Antibody Fv variants against a phage protein

The starting design was an antibody Fv that sat across a helix of the target, a phage protein, and reached onto the neighbouring strands. Its heavy-chain loops made most of the contacts, with the light chain along one edge. All structures and binding effects described here were computed, not measured.

Target: MSILNELKFIADMCNIPVETGRFSGVPPDIYIVITPLIDLFEVHADNAPGYEVQEARLSLFVKGSYTAIKNAIVRTLLGADFTITDRRYIGHEDDTDYHHYAIDVAKSYEFQLEMEE

Starting design: VH: QVQLVQSGAEVKKPGASVKVSCKGSGYTFWYDDMHWVRQAPGQRLEWIGEIEPAVRKAYYNQKFKGRVTLTVDISASTAYMELSSLRSEDTAVYYCARLPSGFGPYWSEAVWGQGTLVTVSS VL: DVVMTQSPLSLPVTPGEPASISCRSSQSLVLLIGYNYLNWYLQKPGQSPQLLIYGASNRDSGVPDRFSGSGSGTDFTLKISRVEAEDVGVYYCMQDLEDPYTFGQGTKVEIK

A model of the two together, with the target as the first chain:
Amino acid sequence: MSILNELKFIADMCNIPVETGRFSGVPPDIYIVITPLIDLFEVHADNAPGYEVQEARLSLFVKGSYTAIKNAIVRTLLGADFTITDRRYIGHEDDTDYHHYAIDVAKSYEFQLEMEE
Amino acid sequence: QVQLVQSGAEVKKPGASVKVSCKGSGYTFWYDDMHWVRQAPGQRLEWIGEIEPAVRKAYYNQKFKGRVTLTVDISASTAYMELSSLRSEDTAVYYCARLPSGFGPYWSEAVWGQGTLVTVSS
Amino acid sequence: DVVMTQSPLSLPVTPGEPASISCRSSQSLVLLIGYNYLNWYLQKPGQSPQLLIYGASNRDSGVPDRFSGSGSGTDFTLKISRVEAEDVGVYYCMQDLEDPYTFGQGTKVEIK
């Protein structure tokens, strides 16, 4: 399970168009871009399976009023056990009328450490 | 459990200002927006505005823009609403609130403060 | 601004009888996911508003199942299957989709 797949599933459940990276063509009035940030992991001393902390940015773009949909996304992420590590209003693009809001999230995933010997 | 506790009732003269506080507990204060709503006697509820504590961005009902200021003190988990140039028609109960939000099974419930009566009279 | 219109504004009821309250919005409250940004609140005498219904049809935790909400888009209904004495107060519909968020006029439910 990856944070990107889980975030895409959440966006799909919310019926919000999502891309990883740039949106091609004419973007819809509301959409999400998911950007991976970092992967961190812990290795247990007994060589049991460790945990990987994955981080991603969820960039929300909304024409018109954005606060209701932004609040709903944050609540949904918290309900799905994501940690919100940062929130920021990036700005408004006057030419296209999008508000841009960024939500940085983290979640731990269990994995088998892949050792290259 | 989430709770919002507001400051006590105020009596003011026309032209004065009032500042109502709202202390939140039972949740991470900067995660959620704080809304302010008022109710004049015998009138409907009226949304004043909201503030996002995390980015300190406030949104105001145009009716109140220029007279209302929303602020937060994150370290004290407290939101403030200041209304200036008070008029007799500003006599109302003022509420802070978290409004319901979410998608599907991840919905989160509303929480309202107890209300603060502000009376404006000469 | 989205105008919210309630009917009736006064609703005297006999205990044990059903009650029905209508709410109409001046624009659709449905957005991307089919979710209706329409909430119902009860304000009992001397109390803060309490949430009854969110998303047009979902009861908030602890709300008795005699309360039900229905409708979509612009037309919404709150029903109380059997009114009890503790149900008296003013009922408000509220839209939380579009700034400024707006409330209906209120429907005063009282025992006759």

Antibody residues carry H: or L: for the heavy or light chain, and residues without a prefix belong to the target. Numbering is sequential along each chain.

H:Asp33 and H:Glu52 formed salt bridges with Lys70 on the helix, while H:Phe103 and H:Tyr106 covered a largely nonpolar patch that included Met13, Cys14, Ala72 and Thr76. CDR-H1 and CDR-H2 met the strand around Arg87, and CDR-L1 rested against Ile16 and Ile30. Each round mutated the incumbent, the best design so far, and was compared with it.

Round 1. H:S108H was predicted to destabilize the complex severely. In CDR-H3, H:Ser108 had lain against Arg75 and hydrogen-bonded to it. The variant had no reliable pose, so its contacts were unknown, but an imidazole ring may have been too bulky beside that arginine.

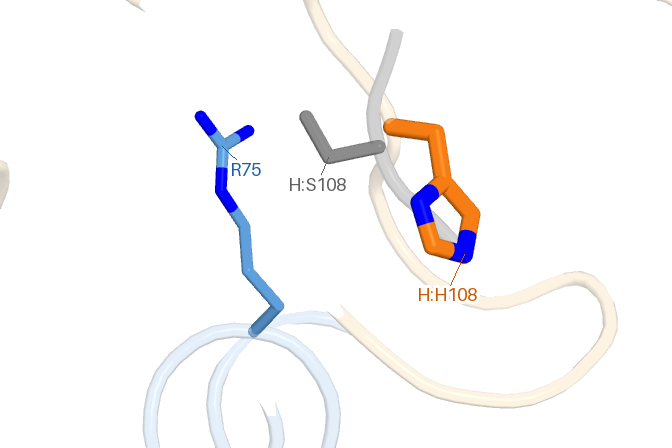
H:S108H beside Arg75, with the old side chain in gray, the new one in orange and the target in blue. Throughout, dashed lines are the polar contacts of just the one model drawn; the description keeps to bonds found in a majority of the models.

Round 2. With H:R98P, H:F103Y and H:Y106F together in CDR-H3, computed binding went far down. H:Arg98 had sat near the like-charged Arg75, H:Phe103 against Cys14 and the helix from Ile69 to Thr76, and H:Tyr106 over the helix end. The variant could not be placed with confidence. Proline restricts the backbone and the other mutations add or remove a hydroxyl, but their effects could not be separated.

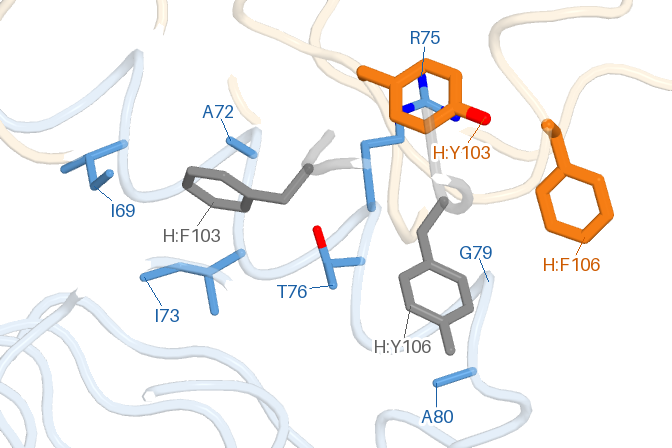
H:F103Y and H:Y106F laid onto the incumbent's pose, near Ile69, Ala72, Ile73, Thr76 and Ala80.

Round 3. H:Y106E was predicted to diminish binding greatly. The tyrosine had covered Met13, Thr76, Gly79 and Ala80, and no dependable pose emerged without it. Glutamate probably suited this surface poorly, offering a charge in place of a broad ring.

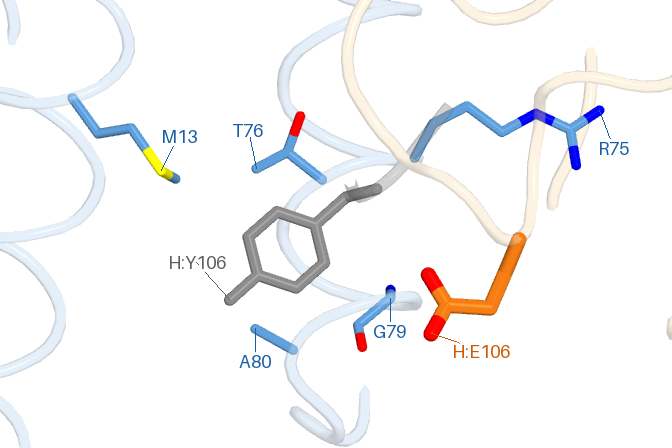
H:Y106E laid onto the incumbent's pose, near Met13, Thr76, Gly79 and Ala80.

Round 4. Computed binding dropped sharply with L:L32S. This CDR-L1 leucine had made hydrophobic contact with Ile16 and Ile30. The variant's placement was uncertain, though a small polar serine would probably cover those isoleucines less well.

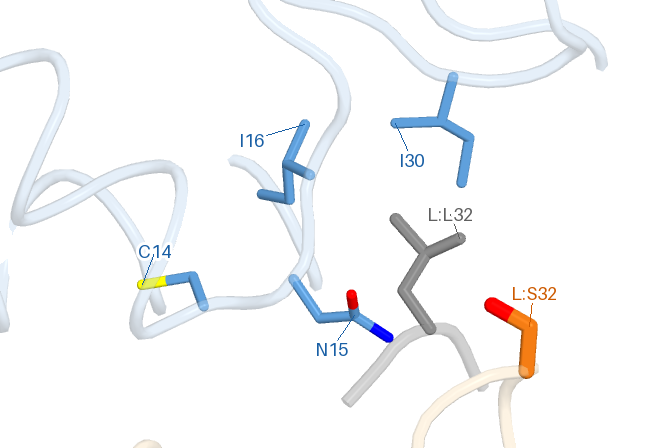
L:L32S laid onto the incumbent's pose, near Cys14, Asn15, Ile16 and Ile30.

Round 5. H:D33R was predicted to destabilize the complex heavily. In CDR-H1, H:Asp33 had formed salt bridges with Lys70 and Arg87 and a hydrogen bond with Asn71. No trustworthy pose remained, plausibly because a long positive side chain would now face those positive residues.

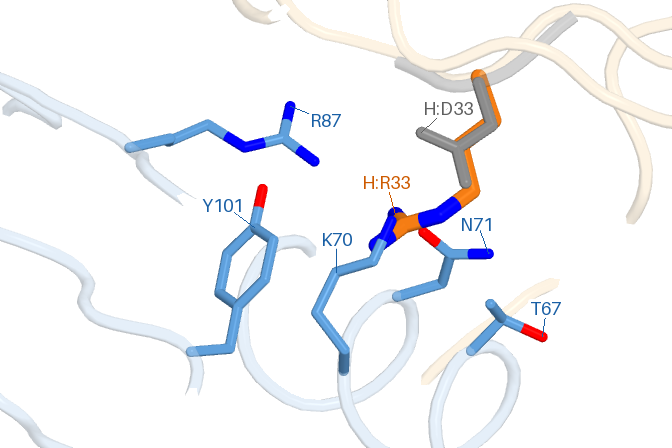
H:D33R laid onto the incumbent's pose, near Lys70, Asn71 and Arg87.

Round 6. H:G102Y sent computed binding steeply down. H:Gly102 in CDR-H3 had only grazed Ala72, Arg75 and Thr76. The tyrosine's contacts could not be established; there may have been no room for a ring so near the helix, or the loop may have needed glycine's flexibility.

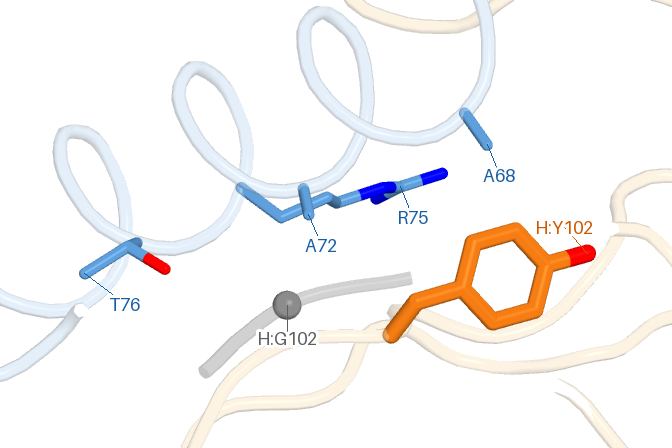
H:G102Y laid onto the incumbent's pose, near Ala68, Ala72, Arg75 and Thr76.

Round 7. H:Y106N was predicted to diminish binding by a wide margin. It removed the ring that had lain over Met13 and the helix end, and left the pose unresolved. Since asparagine is neutral, the loss of that ring seemed a likelier common cause with round 3 than charge alone.

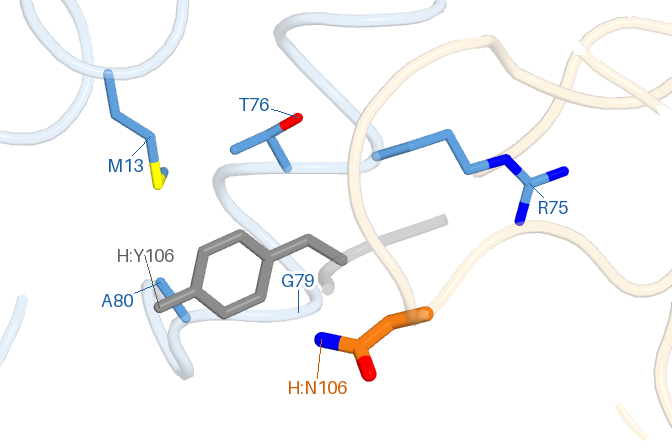
H:Y106N laid onto the incumbent's pose, near Met13, Thr76, Gly79 and Ala80.

Round 8. With H:Y31D, computed binding went up, and the variant replaced the starting design as the incumbent. The CDR-H1 tyrosine had touched Leu78 and made a backbone hydrogen bond to Arg87; in this comparison the aspartate showed only the Leu78 contact. H:Glu52 gained packing against Lys70, but the H:Asp33 salt bridge to Arg87, the H:Ser108 hydrogen bond to Arg75 and the L:Leu32 contact with Ile30 were lost. These contacts did not explain the gain, although extra negative charge may have suited the nearby arginines.

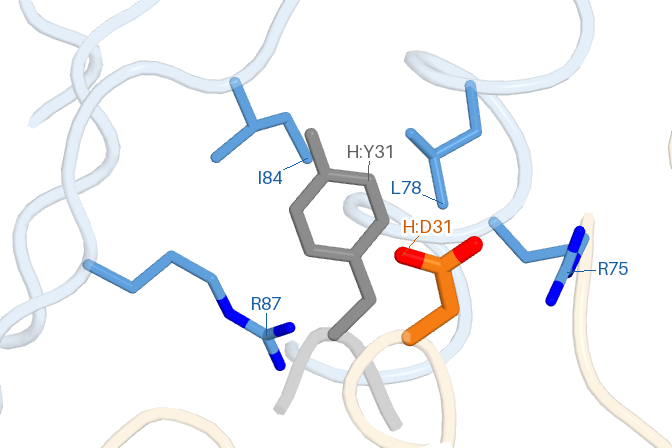
H:Y31D with Arg75, Leu78, Ile84 and Arg87.

Round 9. H:D33Y was predicted to destabilize the complex greatly. The aspartate had still held Lys70 and Asn71, and the variant gave no reliable pose. Tyrosine is larger and cannot form a salt bridge, and either difference could have mattered.

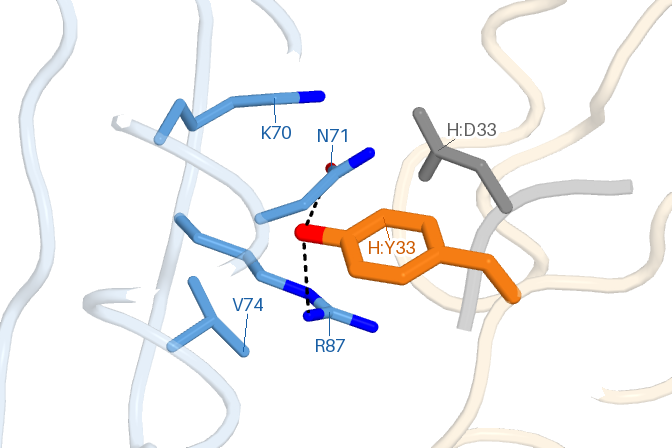
H:D33Y with Lys70, Asn71, Val74 and Arg87.

Round 10. Computed binding went down with H:K57P. The CDR-H2 lysine had leaned on Tyr89, whereas proline made no persistent target contact. H:Glu50 also let go of Thr67, and H:Ala54 of Arg87, suggesting that proline had disturbed the loop. Contacts gained from H:Asp33 to Arg87, H:Phe103 to Thr76 and L:Asp99 to Thr67 did not compensate.

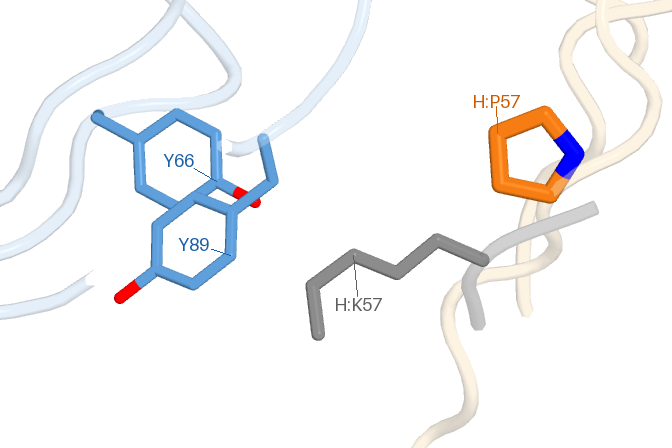
H:K57P with Tyr66 and Tyr89.

Round 11. H:E52D was predicted to boost binding greatly and was carried forward. The CDR-H2 glutamate had formed salt bridges with Lys70 and Arg87. Aspartate kept the Lys70 bridge, along with the hydrogen bond and packing with the target's Tyr101, but gave up the Arg87 bridge and the packing against Lys70. Meanwhile H:Val55 settled against Tyr89 and Tyr101, and H:Asp33 against Asn71. The shorter acid perhaps let its neighbours sit closer while preserving the charge.

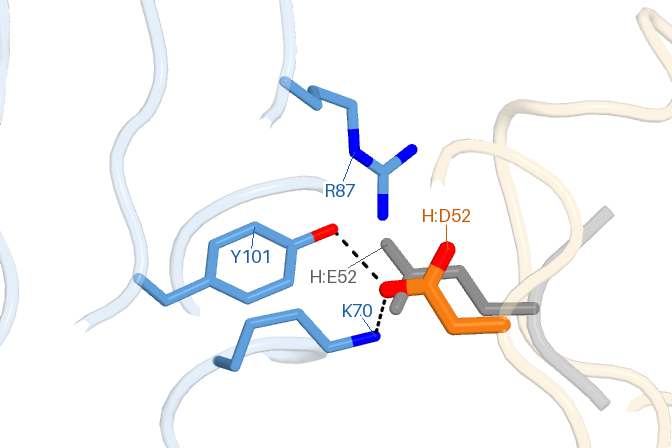
H:E52D with the target's Lys70, Arg87 and Tyr101.

Round 12. H:D33H brought computed binding far down. The aspartate had paired with Lys70 and both touched and hydrogen-bonded to Asn71; the histidine variant could not be placed reliably. Histidine can form hydrogen bonds, so that ability alone appeared insufficient here.

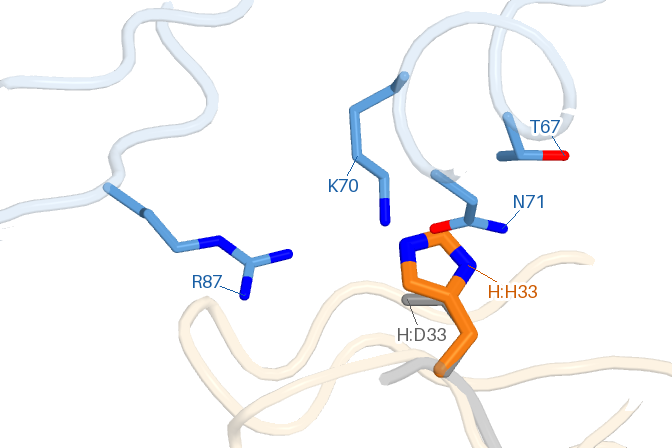
H:D33H laid onto the incumbent's pose, near Thr67, Lys70, Asn71 and Arg87.

Round 13. H:D52I was predicted to diminish binding severely. Isoleucine could supply neither the aspartate's salt bridge to Lys70 nor its hydrogen bond to the target's Tyr101, and the pose became uncertain. Taken with round 11, this suggested that the position needed an acid, preferably a short one.

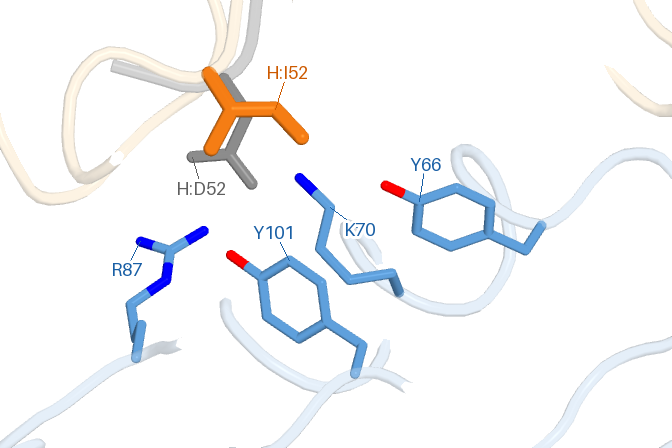
H:D52I laid onto the incumbent's pose, near the target's Tyr66, Lys70, Arg87 and Tyr101.

Round 14. Together, H:D33M, H:G102T and L:Y101F were predicted to destabilize the complex strongly. They removed the acid facing Lys70, put a branched side chain where glycine had skimmed the helix, and took the hydroxyl from the CDR-L3 tyrosine that had hydrogen-bonded to Thr67. No dependable pose resulted, and any of the three could have contributed.

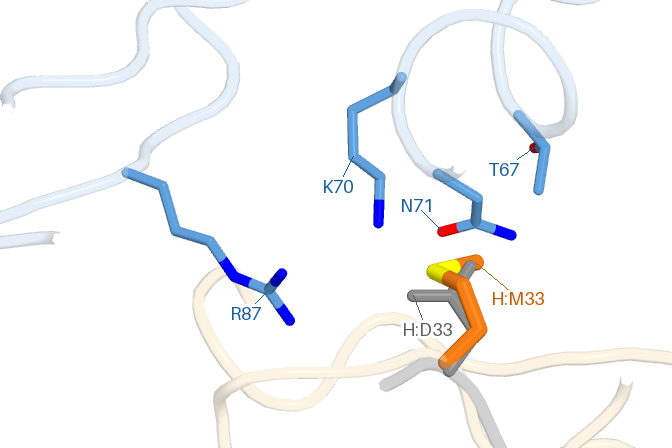
H:D33M with Thr67, Lys70, Asn71 and Arg87.

Round 15. With H:D31Y, H:D32Y and H:S108G, computed binding rose, and all three entered the incumbent. The restored H:Tyr31 kept the Leu78 contact and a backbone hydrogen bond to Arg87, which the aspartate had by then also shown, and reached Ile84. H:Tyr32 traded a salt bridge with Arg75 for packing against Leu78, and H:Gly108 only brushed Arg75, where serine had rested on it. H:Trp30 gained contact with Ile84 and Arg87, H:Glu50 hydrogen-bonded to Asn71, and H:Arg98 no longer sat close to Arg75, though L:Ile33 lost Asn15. Better nonpolar coverage and less repulsion may have helped, but no single mutation could be credited.

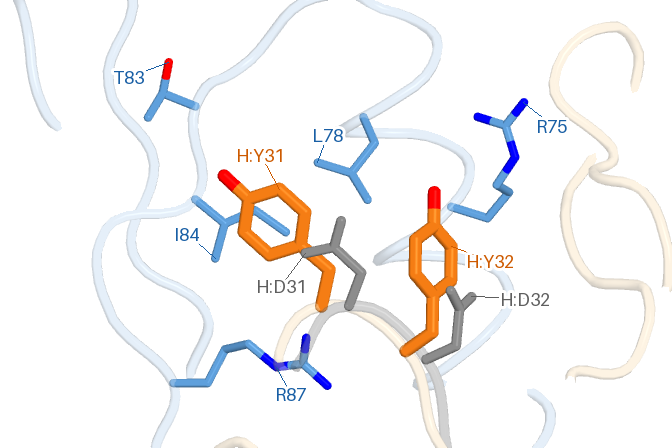
H:D31Y and H:D32Y with Arg75, Leu78, Thr83, Ile84 and Arg87.

Round 16. H:G108E was predicted to diminish binding. Unlike glycine, glutamate packed against Arg75 and formed a salt bridge with it, yet L:Tyr35 lost both its packing against Cys14 and its hydrogen bond to that residue's backbone. As with histidine in round 1, a larger side chain here may have upset the wider fit.

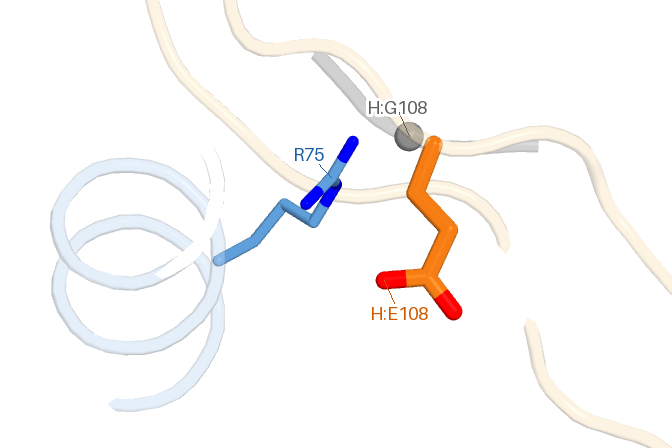
H:G108E beside Arg75.

Round 17. Computed binding fell steeply with H:W30F, H:Y32I and H:F103Y. H:Phe30 kept the backbone hydrogen bond to Arg87 but lost tryptophan's packing against Ile84 and Arg87, and H:Ile32 touched Arg75 instead of Leu78. H:Tyr103 retained Cys14 and Ala72 while losing Ile16, Ile73 and the backbone hydrogen bond to Thr76. H:Arg98 again approached Arg75, and the incumbent's polar links from H:Glu50 to Asn71, H:Asp52 to Arg87 and L:Tyr35 to Cys14 disappeared. H:F103Y also featured in round 2, so its hydroxyl may have suited the nonpolar patch poorly, but it was never tested alone.

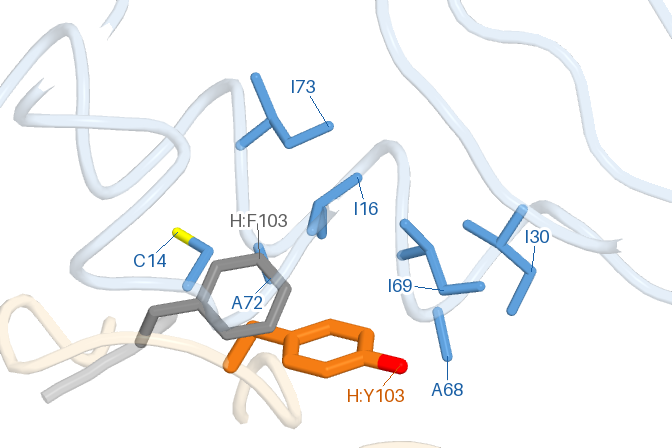
H:F103Y with Cys14, Ile16, Ile69, Ala72 and Ile73.

The best design overall came from round 15, with computed binding far above that of the start. It carried H:D32Y, H:E52D and H:S108G, the earlier H:Y31D having been reversed.

Final design: VH: QVQLVQSGAEVKKPGASVKVSCKGSGYTFWYYDMHWVRQAPGQRLEWIGEIDPAVRKAYYNQKFKGRVTLTVDISASTAYMELSSLRSEDTAVYYCARLPSGFGPYWGEAVWGQGTLVTVSS VL: DVVMTQSPLSLPVTPGEPASISCRSSQSLVLLIGYNYLNWYLQKPGQSPQLLIYGASNRDSGVPDRFSGSGSGTDFTLKISRVEAEDVGVYYCMQDLEDPYTFGQGTKVEIK

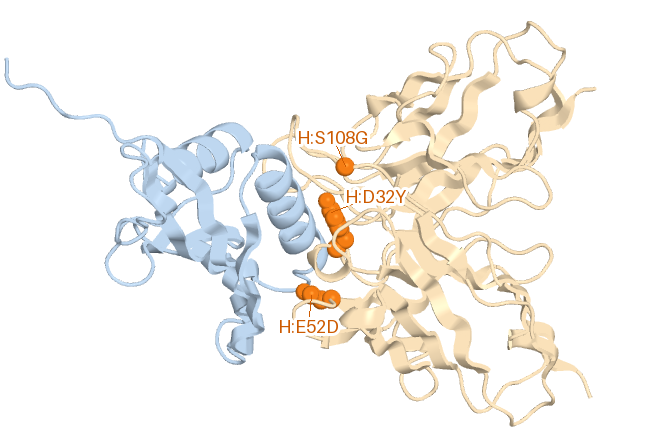
The whole final complex, with the target in pale blue, the Fv in pale orange and the side chains that differ from the start as orange spheres.

The predictions favored short acids at H:Asp33 and H:Asp52, paired with Lys70 and hydrogen-bonded to the target's Asn71 and Tyr101 respectively. Beside this polar centre they favored hydrophobic coverage: an aromatic ring at H:Tyr106 over Met13 and the helix end, and L:Leu32 against Ile16 and Ile30. H:Phe103 on the helix and the aromatic run from H:Trp30 to H:Tyr32 around Leu78 and Ile84 also carried the modelled interface, although their support came from combined mutations, and aspartate had served well in place of H:Tyr31 in an earlier background. Small residues were preferred at H:Gly102 and H:Gly108. The predictions argued against removing either central acid, replacing H:Tyr106 or L:Leu32 with smaller polar residues, putting proline at H:Lys57, or enlarging H:Gly108, even to gain a salt bridge with Arg75.